Q: The target is a phage tail assembly protein from Burkholderiales: MAIKKGNAPKTIPAKLTIKGQGETNALNLTYRNLKSTEFKDFVESLQGKKDPFYPSVAVHIVAEWDTDYSLSIEGMQELEDERPGTLRAIIEGFHKSRQFALEKN

The starting binder is a nanobody, numbered sequentially rather than by an antibody scheme: QVQLVESGGGLVQSGDSLRLSCTASGRTSSLLTMGWYRQAPGKRRELVADIFLNFYKDYADSVKGRFTISRDNTKDTVYLQMNSLKPEDTAVYYCNAFDSDTGEHYWGKGTQVTVSS

A model of the two together, with the target as the first chain:
């Protein structure tokens, strides 16, 4: 499909591999495919707010997932408390799933 | 490609301070986070602190109030000020950076910090 103005996917399905605590776990989720400027503006809007940073970013970028944690600040906090580093992996996966790779030549 | 070079490690006594530095070189314009991990013998590598862009700092609970991360984007350098050091802080400290354009982590070779009682 040719690249046209406004025809980027609205969501991106992804599968993350989470390693920790002696386990390897799969996390299946769907990201909201924000424009780069929208992501930057959202992150900057969190500056000075009382809301927890990583949970707020994760709630904003994740549309759905296959866990039984709620898609909310509280669910993200619970997940991170049980499996430290998971929210960071989710946010990194967001950037990885959207990256545009050029073929060399 | 990004190369990370740490400095500032050493042998100190309990209660002392150290400042670690890590300078990035190469294609650095899209480094979203920079930070520090540490690994003690027989333990897993753990996050110590990282800084998202220029403003959001996150710390492991064990170092809160004692360590401070900062980042100088004009020099592509991240610092870790380590105060009130304890023997439990003894580890190899690794610099890390995450590039949002490539989706890759880059690691330094590490610098040893040893805190004697």
């Amino acid at each position: 499909m040719a690249i046209k103005k406004g025809n980027a996917p609205k969501t991106i399905p992804a599968k993350l591999t989470i390693k920790g605590q002696g386990e390897t776990n799969a996390l299946n989720l769907t990201y909201r495919n924000l424009k780069s400027t929208e992501f930057k503006d959202f992150v900057e809007s969190l500056q000075g707010k009382k809301d927890p940073f990583y949970p707020s970013v994760a709630v904003h970028i994740v549309a759905e997932w296959d866990t039984d944690y709620s898609l909310s600040i509280e669910g993200m906090q619970e997940l991170e408390d049980e499996r430290p580093g998971t929210l960071r992996a989710i946010i990194e996966g967001f950037h990885k799933s959207r990256q545009f790779a050029l073929e060399k030549n | 490609q990004v190369q990370l070079v740490e400095s500032g490690g050493g042998l100190v006594q309990s209660g002392d301070s150290l400042r670690l530095s890590c300078t990035a070189s190469g294609r650095t314009s899209s480094l979203l986070t920079m930070g520090w991990y540490r690994q003690a013998p027989g333990k897993r590598r753990e996050l110590v602190a990282d800084i998202f862009l220029n403003f959001y700092k996150d710390y492991a609970d064990s170092v809160k109030g004692r360590f401070t991360i900062s980042r100088d984007n004009t020099k592509d350098t991240v610092y870790l000020q380590m105060n009130s050091l304890k023997p439990e802080d003894t580890a190899v400290y690794y610099c890390n950076a995450f590039d949002s354009d490539t989706g890759e982590h880059y690691w330094g070779k590490g610098t040893q910090v040893t805190v004697s009682s």

How does it sit?

A: Structures and binding outcomes here are all computed, not measured. The binder's CDR2 aromatics Phe52, Phe55 and Tyr56 gather around target Phe53, while its Asp50 and Asp58 form salt bridges with target Arg88. CDR3 lies along the target helix bearing Glu92 and His95.

Q: Binder His105 rests against target Glu92 and hydrogen-bonds to it. Assess whether His105Ser damages binding.

A: It does; predicted binding suffers. No reliable pose emerges, perhaps because serine is too short to reach Glu92.

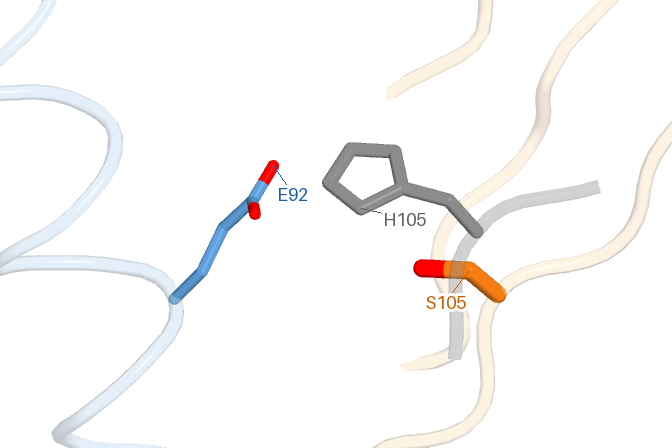
His105Ser beside target Glu92, with the old side chain gray, the new one orange and target residues blue. The close-ups each come from a single predicted structure, whose polar contacts are dashed; some don't hold up in repeat predictions, and the text doesn't count them.

Q: Binder Asp50 pairs with target Arg88, and Gly103 grazes target Lys96 and Gln99. Before I order Asp50Gln with Gly103Ala, does the pair hurt binding?

A: No, it is predicted to be essentially neutral, so neither is kept. Gln50 trades the salt bridge for a hydrogen bond to target Tyr54, while Ala103 meets target His95 and Lys96. Gains and losses may cancel.

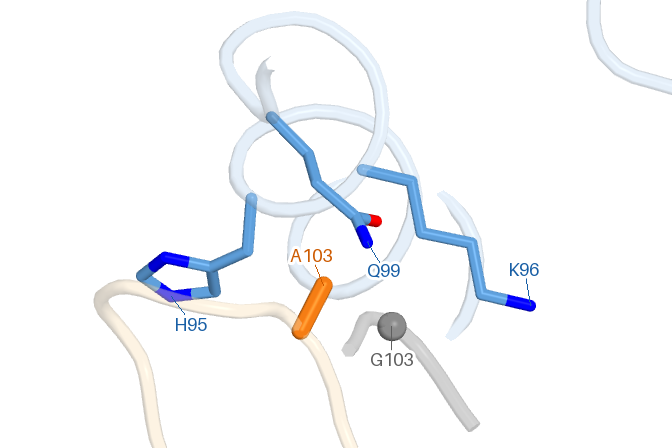
Gly103Ala with target His95, Lys96 and Gln99.

Q: Binder Asn54 has no steady target contact. Can you tell me whether Asn54Gly, together with Gly103Ala, damages the interface?

A: No, predicted binding benefits, making this the running best. Ala103 again meets target His95 and Lys96, and binder Phe52 and Phe55 gain target Ile91 and Glu44, respectively. Alanine may fill a gap, and glycine, still without steady contact, may relax CDR2; their contributions cannot be separated.

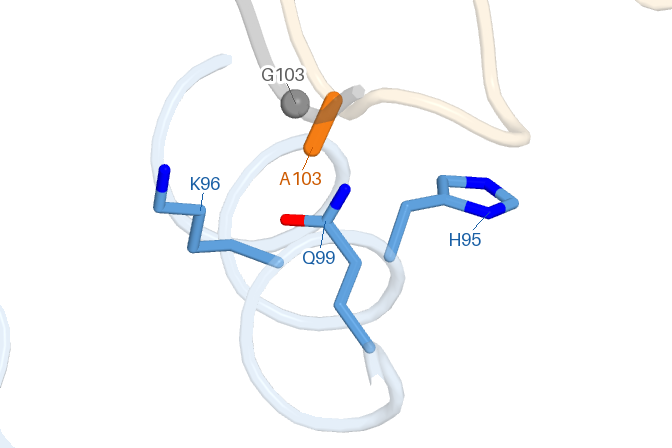
Gly103Ala near target His95, Lys96 and Gln99.

Q: Binder Asp101's backbone hydrogen-bonds to target Gln99, and His105 to target Glu92. Can Asp101Glu with His105Lys be regarded as beneficial?

A: Yes, the predictions favor it, and both join the running best. Glu101 keeps the backbone bond and Lys105 forms a salt bridge with Glu92, though binder Ala103 loses target His95. The charge pairing is a plausible cause, but it is not isolated.

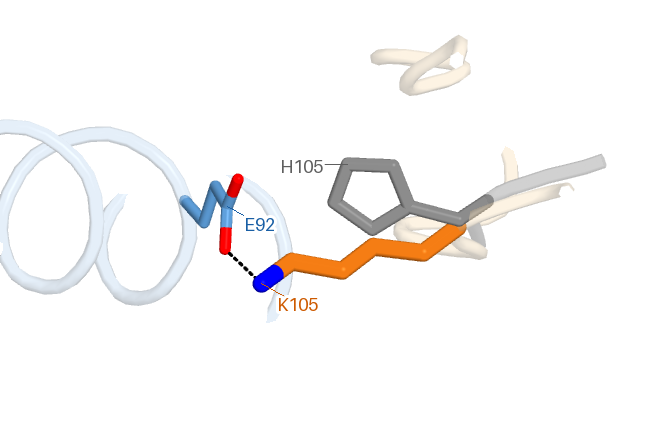
His105Lys beside target Glu92.

Q: Binder Leu53 touches target Val43, and Lys105 pairs with target Glu92. Does binding survive Leu53Gly with Lys105Phe intact?

A: No, it is predicted to weaken sharply. Gly53 loses Val43, and Phe105 touches Glu92 without offering a countercharge. The missing salt bridge or a looser CDR2 could be responsible.

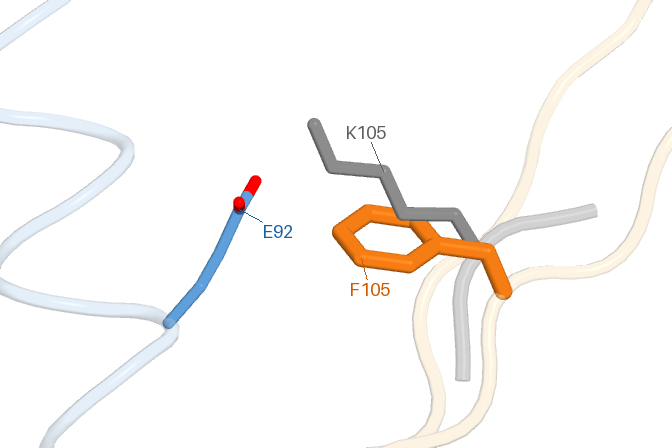
Lys105Phe beside target Glu92.

Q: Binder Thr33 lacks steady contact, while Phe55 lies against target Val43, Glu44, Gln47 and Phe53. How does the Thr33Leu, Phe55Gln variant compare with the running best?

A: It is expected to bind far more weakly, with no dependable pose. Glutamine probably covers that partly hydrophobic patch poorly, though Leu33 may also interfere.

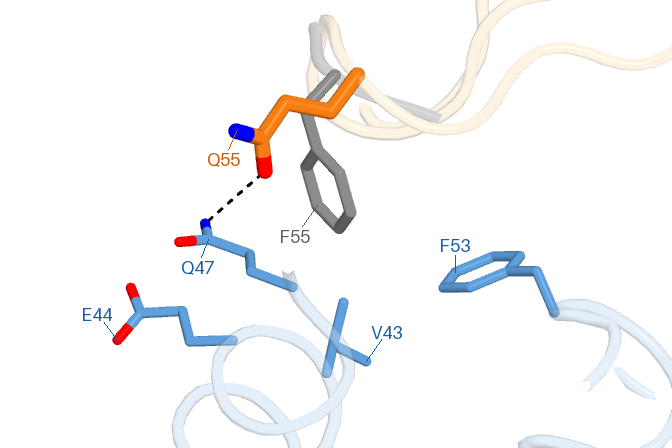
Phe55Gln with target Val43, Glu44, Gln47 and Phe53.

Q: Binder Asp58 touches target Tyr54 and pairs with Arg88; binder Phe98 contacts target Glu92 and His95. Assess whether Asp58Arg with Phe98Leu damages binding.

A: It does, severely, in the prediction, and the binder's placement becomes uncertain. Arg58 would face a like charge, and leucine offers less surface than the ring.

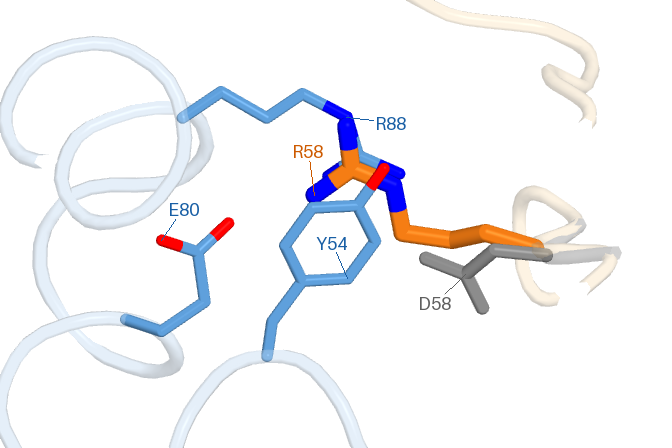
Asp58Arg overlaid on the earlier pose, with target Tyr54, Glu80 and Arg88.

Q: Binder Ser100 sits against target His95, and Glu101's backbone bonds to target Gln99. Would ordering Ser100Asn with Glu101Gln cost binding?

A: Yes, predicted binding suffers greatly, leaving no trustworthy pose. Asparagine may crowd His95; the backbone bond alone gives no reason for Gln101 to matter.

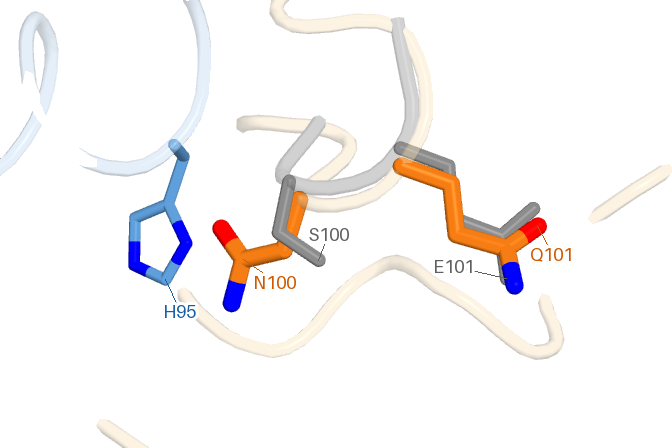
Ser100Asn and Glu101Gln with target His95.

Q: Binder Phe52 nestles among target Phe39, Val43, Phe53, Tyr54 and Ile91, with binder Phe55 alongside. Can you say whether Phe52Leu with Phe55Ile damages the interface?

A: Yes, binding likely suffers badly, and no convincing arrangement is predicted. Both replacements are hydrophobic, suggesting that this patch also needs the size or flatness of a ring.

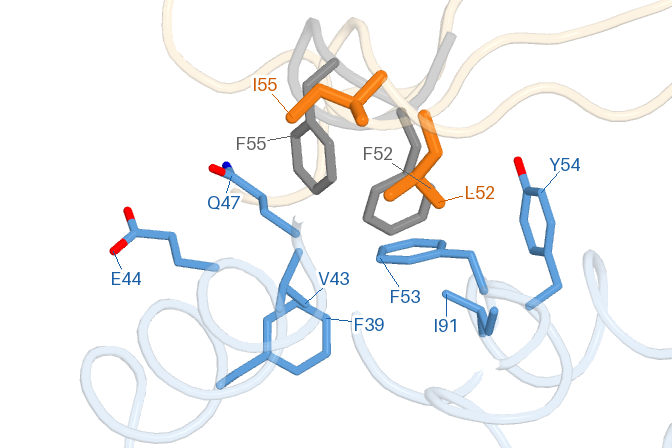
Phe52Leu and Phe55Ile with target Phe39, Val43, Glu44, Gln47, Phe53, Tyr54 and Ile91.

Q: Binder Asp50 bonds to target Tyr54 and Arg88, and binder Tyr56 leans on target Phe53 and Tyr54. Is Asp50Phe with Tyr56Asp beneficial?

A: No, it is predicted to be highly detrimental, with the pose unresolved. The swap puts a ring where a charge paired and a charge where a ring packed, and either could be costly.

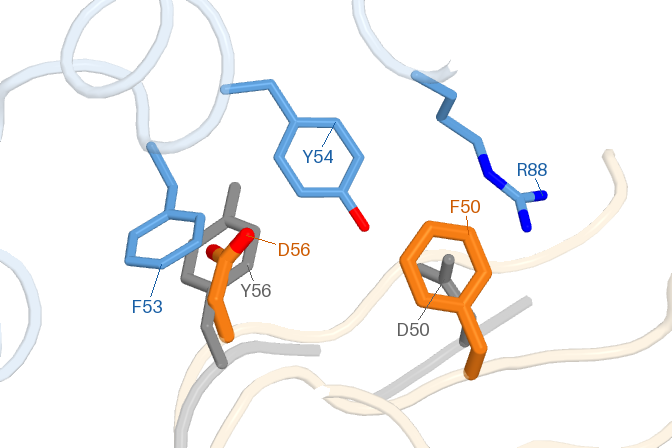
Asp50Phe and Tyr56Asp with target Phe53, Tyr54 and Arg88.

Q: Binder Glu101 holds target Gln99 through its backbone, and Lys105 pairs with target Glu92. Does binding survive Glu101Arg with Lys105Met?

A: No, modelled binding drops steeply, and no pose is well supported. Methionine has roughly lysine's length without its charge, which may matter, though the charge reversal at 101 could contribute.

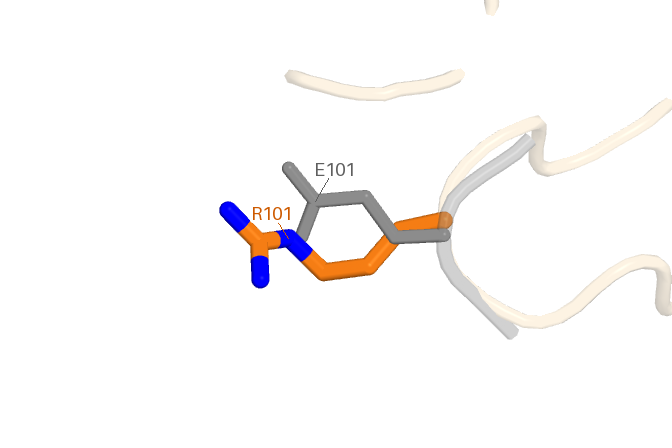
Glu101Arg overlaid on the earlier pose, with no target residue near enough to draw.

Q: Binder Ala103 touches target Lys96, close to the Lys105 salt bridge. Describe how the Ala103Gly, Lys105His variant binds relative to the running best.

A: Far more weakly, by prediction, and without a settled pose. Losing the methyl group and the salt bridge may contribute, but the starting design has both restored residues, so contacts do not fully explain the drop.

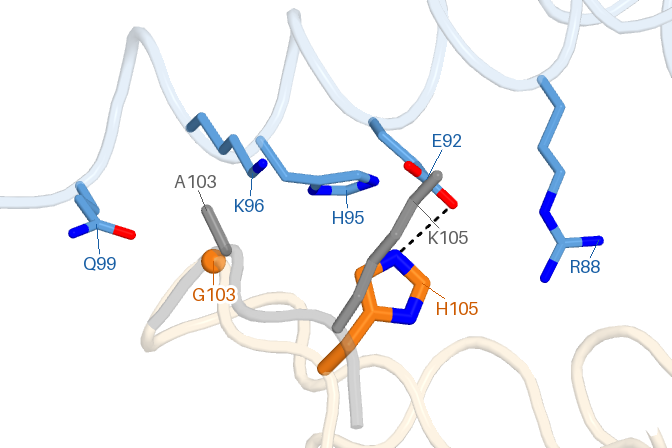
Ala103Gly and Lys105His with target Arg88, Glu92, His95, Lys96 and Gln99.

Q: Binder Asp50 engages target Tyr54 and Arg88. Assess whether Asp50Gln alone damages binding.

A: It does; predicted binding falls a long way and the placement is unreliable. The charge seems important here. The earlier neutral result may reflect compensation by Gly103Ala or a different surrounding sequence.

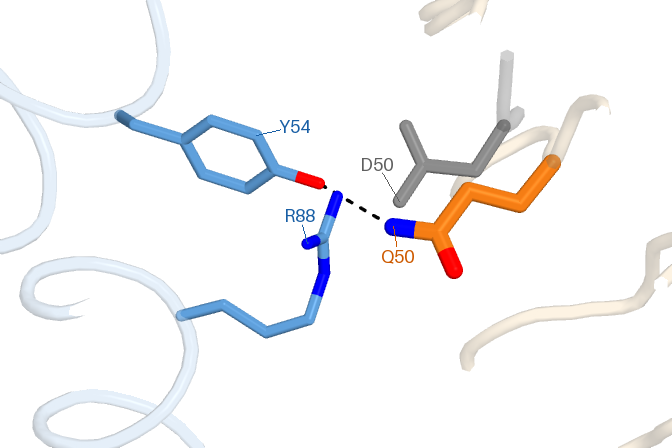
Asp50Gln with target Tyr54 and Arg88.

Q: Binder Asp58 also contacts target Tyr54 and Arg88. Before Asp58Glu goes on the order sheet, does it hurt?

A: Yes, predicted binding suffers. Glu58 only brushes Tyr54 and loses the salt bridge despite keeping its charge, so the extra length probably misplaces the carboxylate.

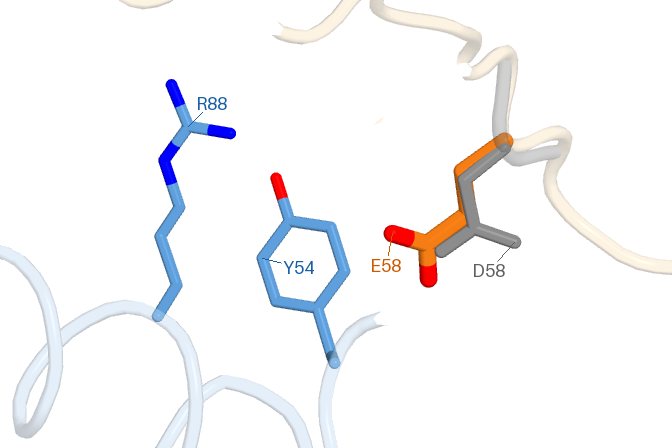
Asp58Glu with target Tyr54 and Arg88.

Q: Binder Phe52 occupies the target's hydrophobic patch, and Phe98 rests on target Glu92 and His95. Could you tell me whether Phe52Val with Phe98Asn damages the interface?

A: Yes, binding likely suffers heavily, with no credible pose predicted. Both replacements are smaller and probably leave gaps, though their effects are not separable.

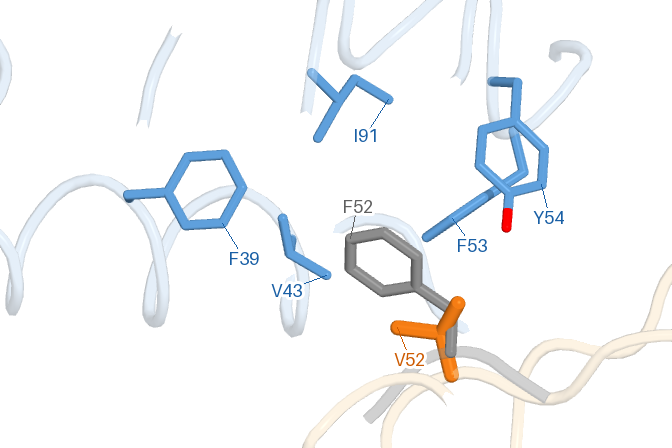
Phe52Val overlaid on the earlier pose, with target Phe39, Val43, Phe53, Tyr54 and Ile91.

Q: Binder Asp50 pairs with target Arg88, and Phe98 lies on the same helix. Can Asp50Leu with Phe98Tyr be considered beneficial?

A: No, it is computed to be very detrimental, and the docking is uncertain. Removing Asp50's charge could suffice, so tyrosine's added hydroxyl cannot be judged.

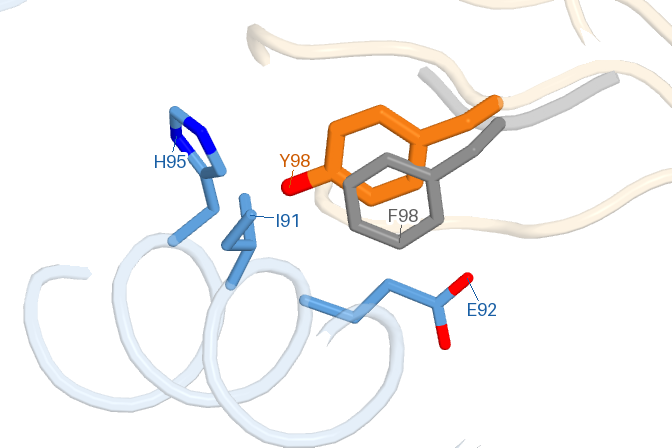
Phe98Tyr with target Ile91, Glu92 and His95.

Q: Binder Leu53 touches target Val43. Does binding survive Leu53Ser intact?

A: Yes, and it is predicted to improve, so Ser53 is kept. Serine only skims Val43, and binder Phe55 loses target Glu44, so contacts do not explain the gain. Leucine's bulk appears dispensable, which suggests the earlier Gly53 variant suffered from Phe105 or from glycine's flexibility.

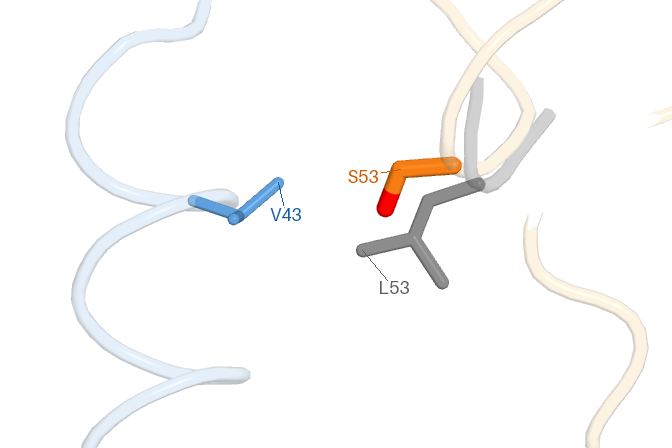
Leu53Ser beside target Val43.

Q: Which design is best overall?

A: The one carrying Leu53Ser, Asn54Gly, Asp101Glu, Gly103Ala and His105Lys: QVQLVESGGGLVQSGDSLRLSCTASGRTSSLLTMGWYRQAPGKRRELVADIFSGFYKDYADSVKGRFTISRDNTKDTVYLQMNSLKPEDTAVYYCNAFDSETAEKYWGKGTQVTVSS

It is predicted to bind far better than the start, with moderate confidence in the interface.

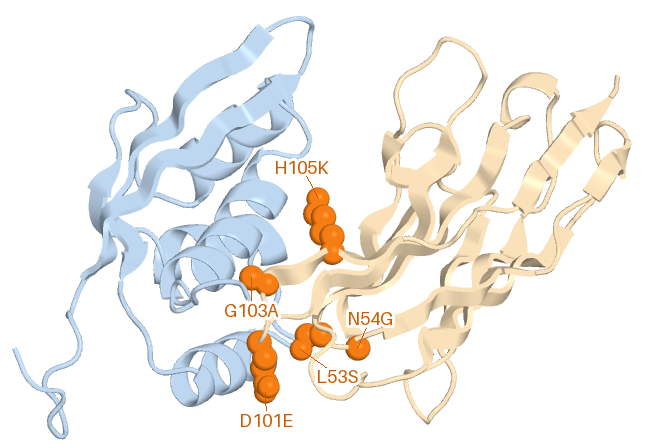
The final complex, target pale blue and binder pale orange, with side chains that differ from the start as orange spheres.

Q: What does this target want from a binder?

A: The predictions favor aromatic rings at binder positions 52, 55 and 56, covering the patch around target Val43, Phe53 and Tyr54. They favor aspartates at 50 and 58 facing target Arg88, the best isolated evidence being that glutamine at 50 and glutamate at 58 each weaken the modelled interface.

Along the target helix, they favor Phe98 against Glu92 and His95, small residues at 100 and 103, and lysine at 105 opposite Glu92. Binder Glu101 reaches target Gln99 through its backbone, and Ser53 and Gly54 suit CDR2 while making little contact.

The predictions argue against shrinking the rings, neutralizing or reversing the paired charges, and assuming that a same-charge replacement will fit. Most substitutions come in pairs, so the evidence for the rings and for lysine is less direct than for the aspartates.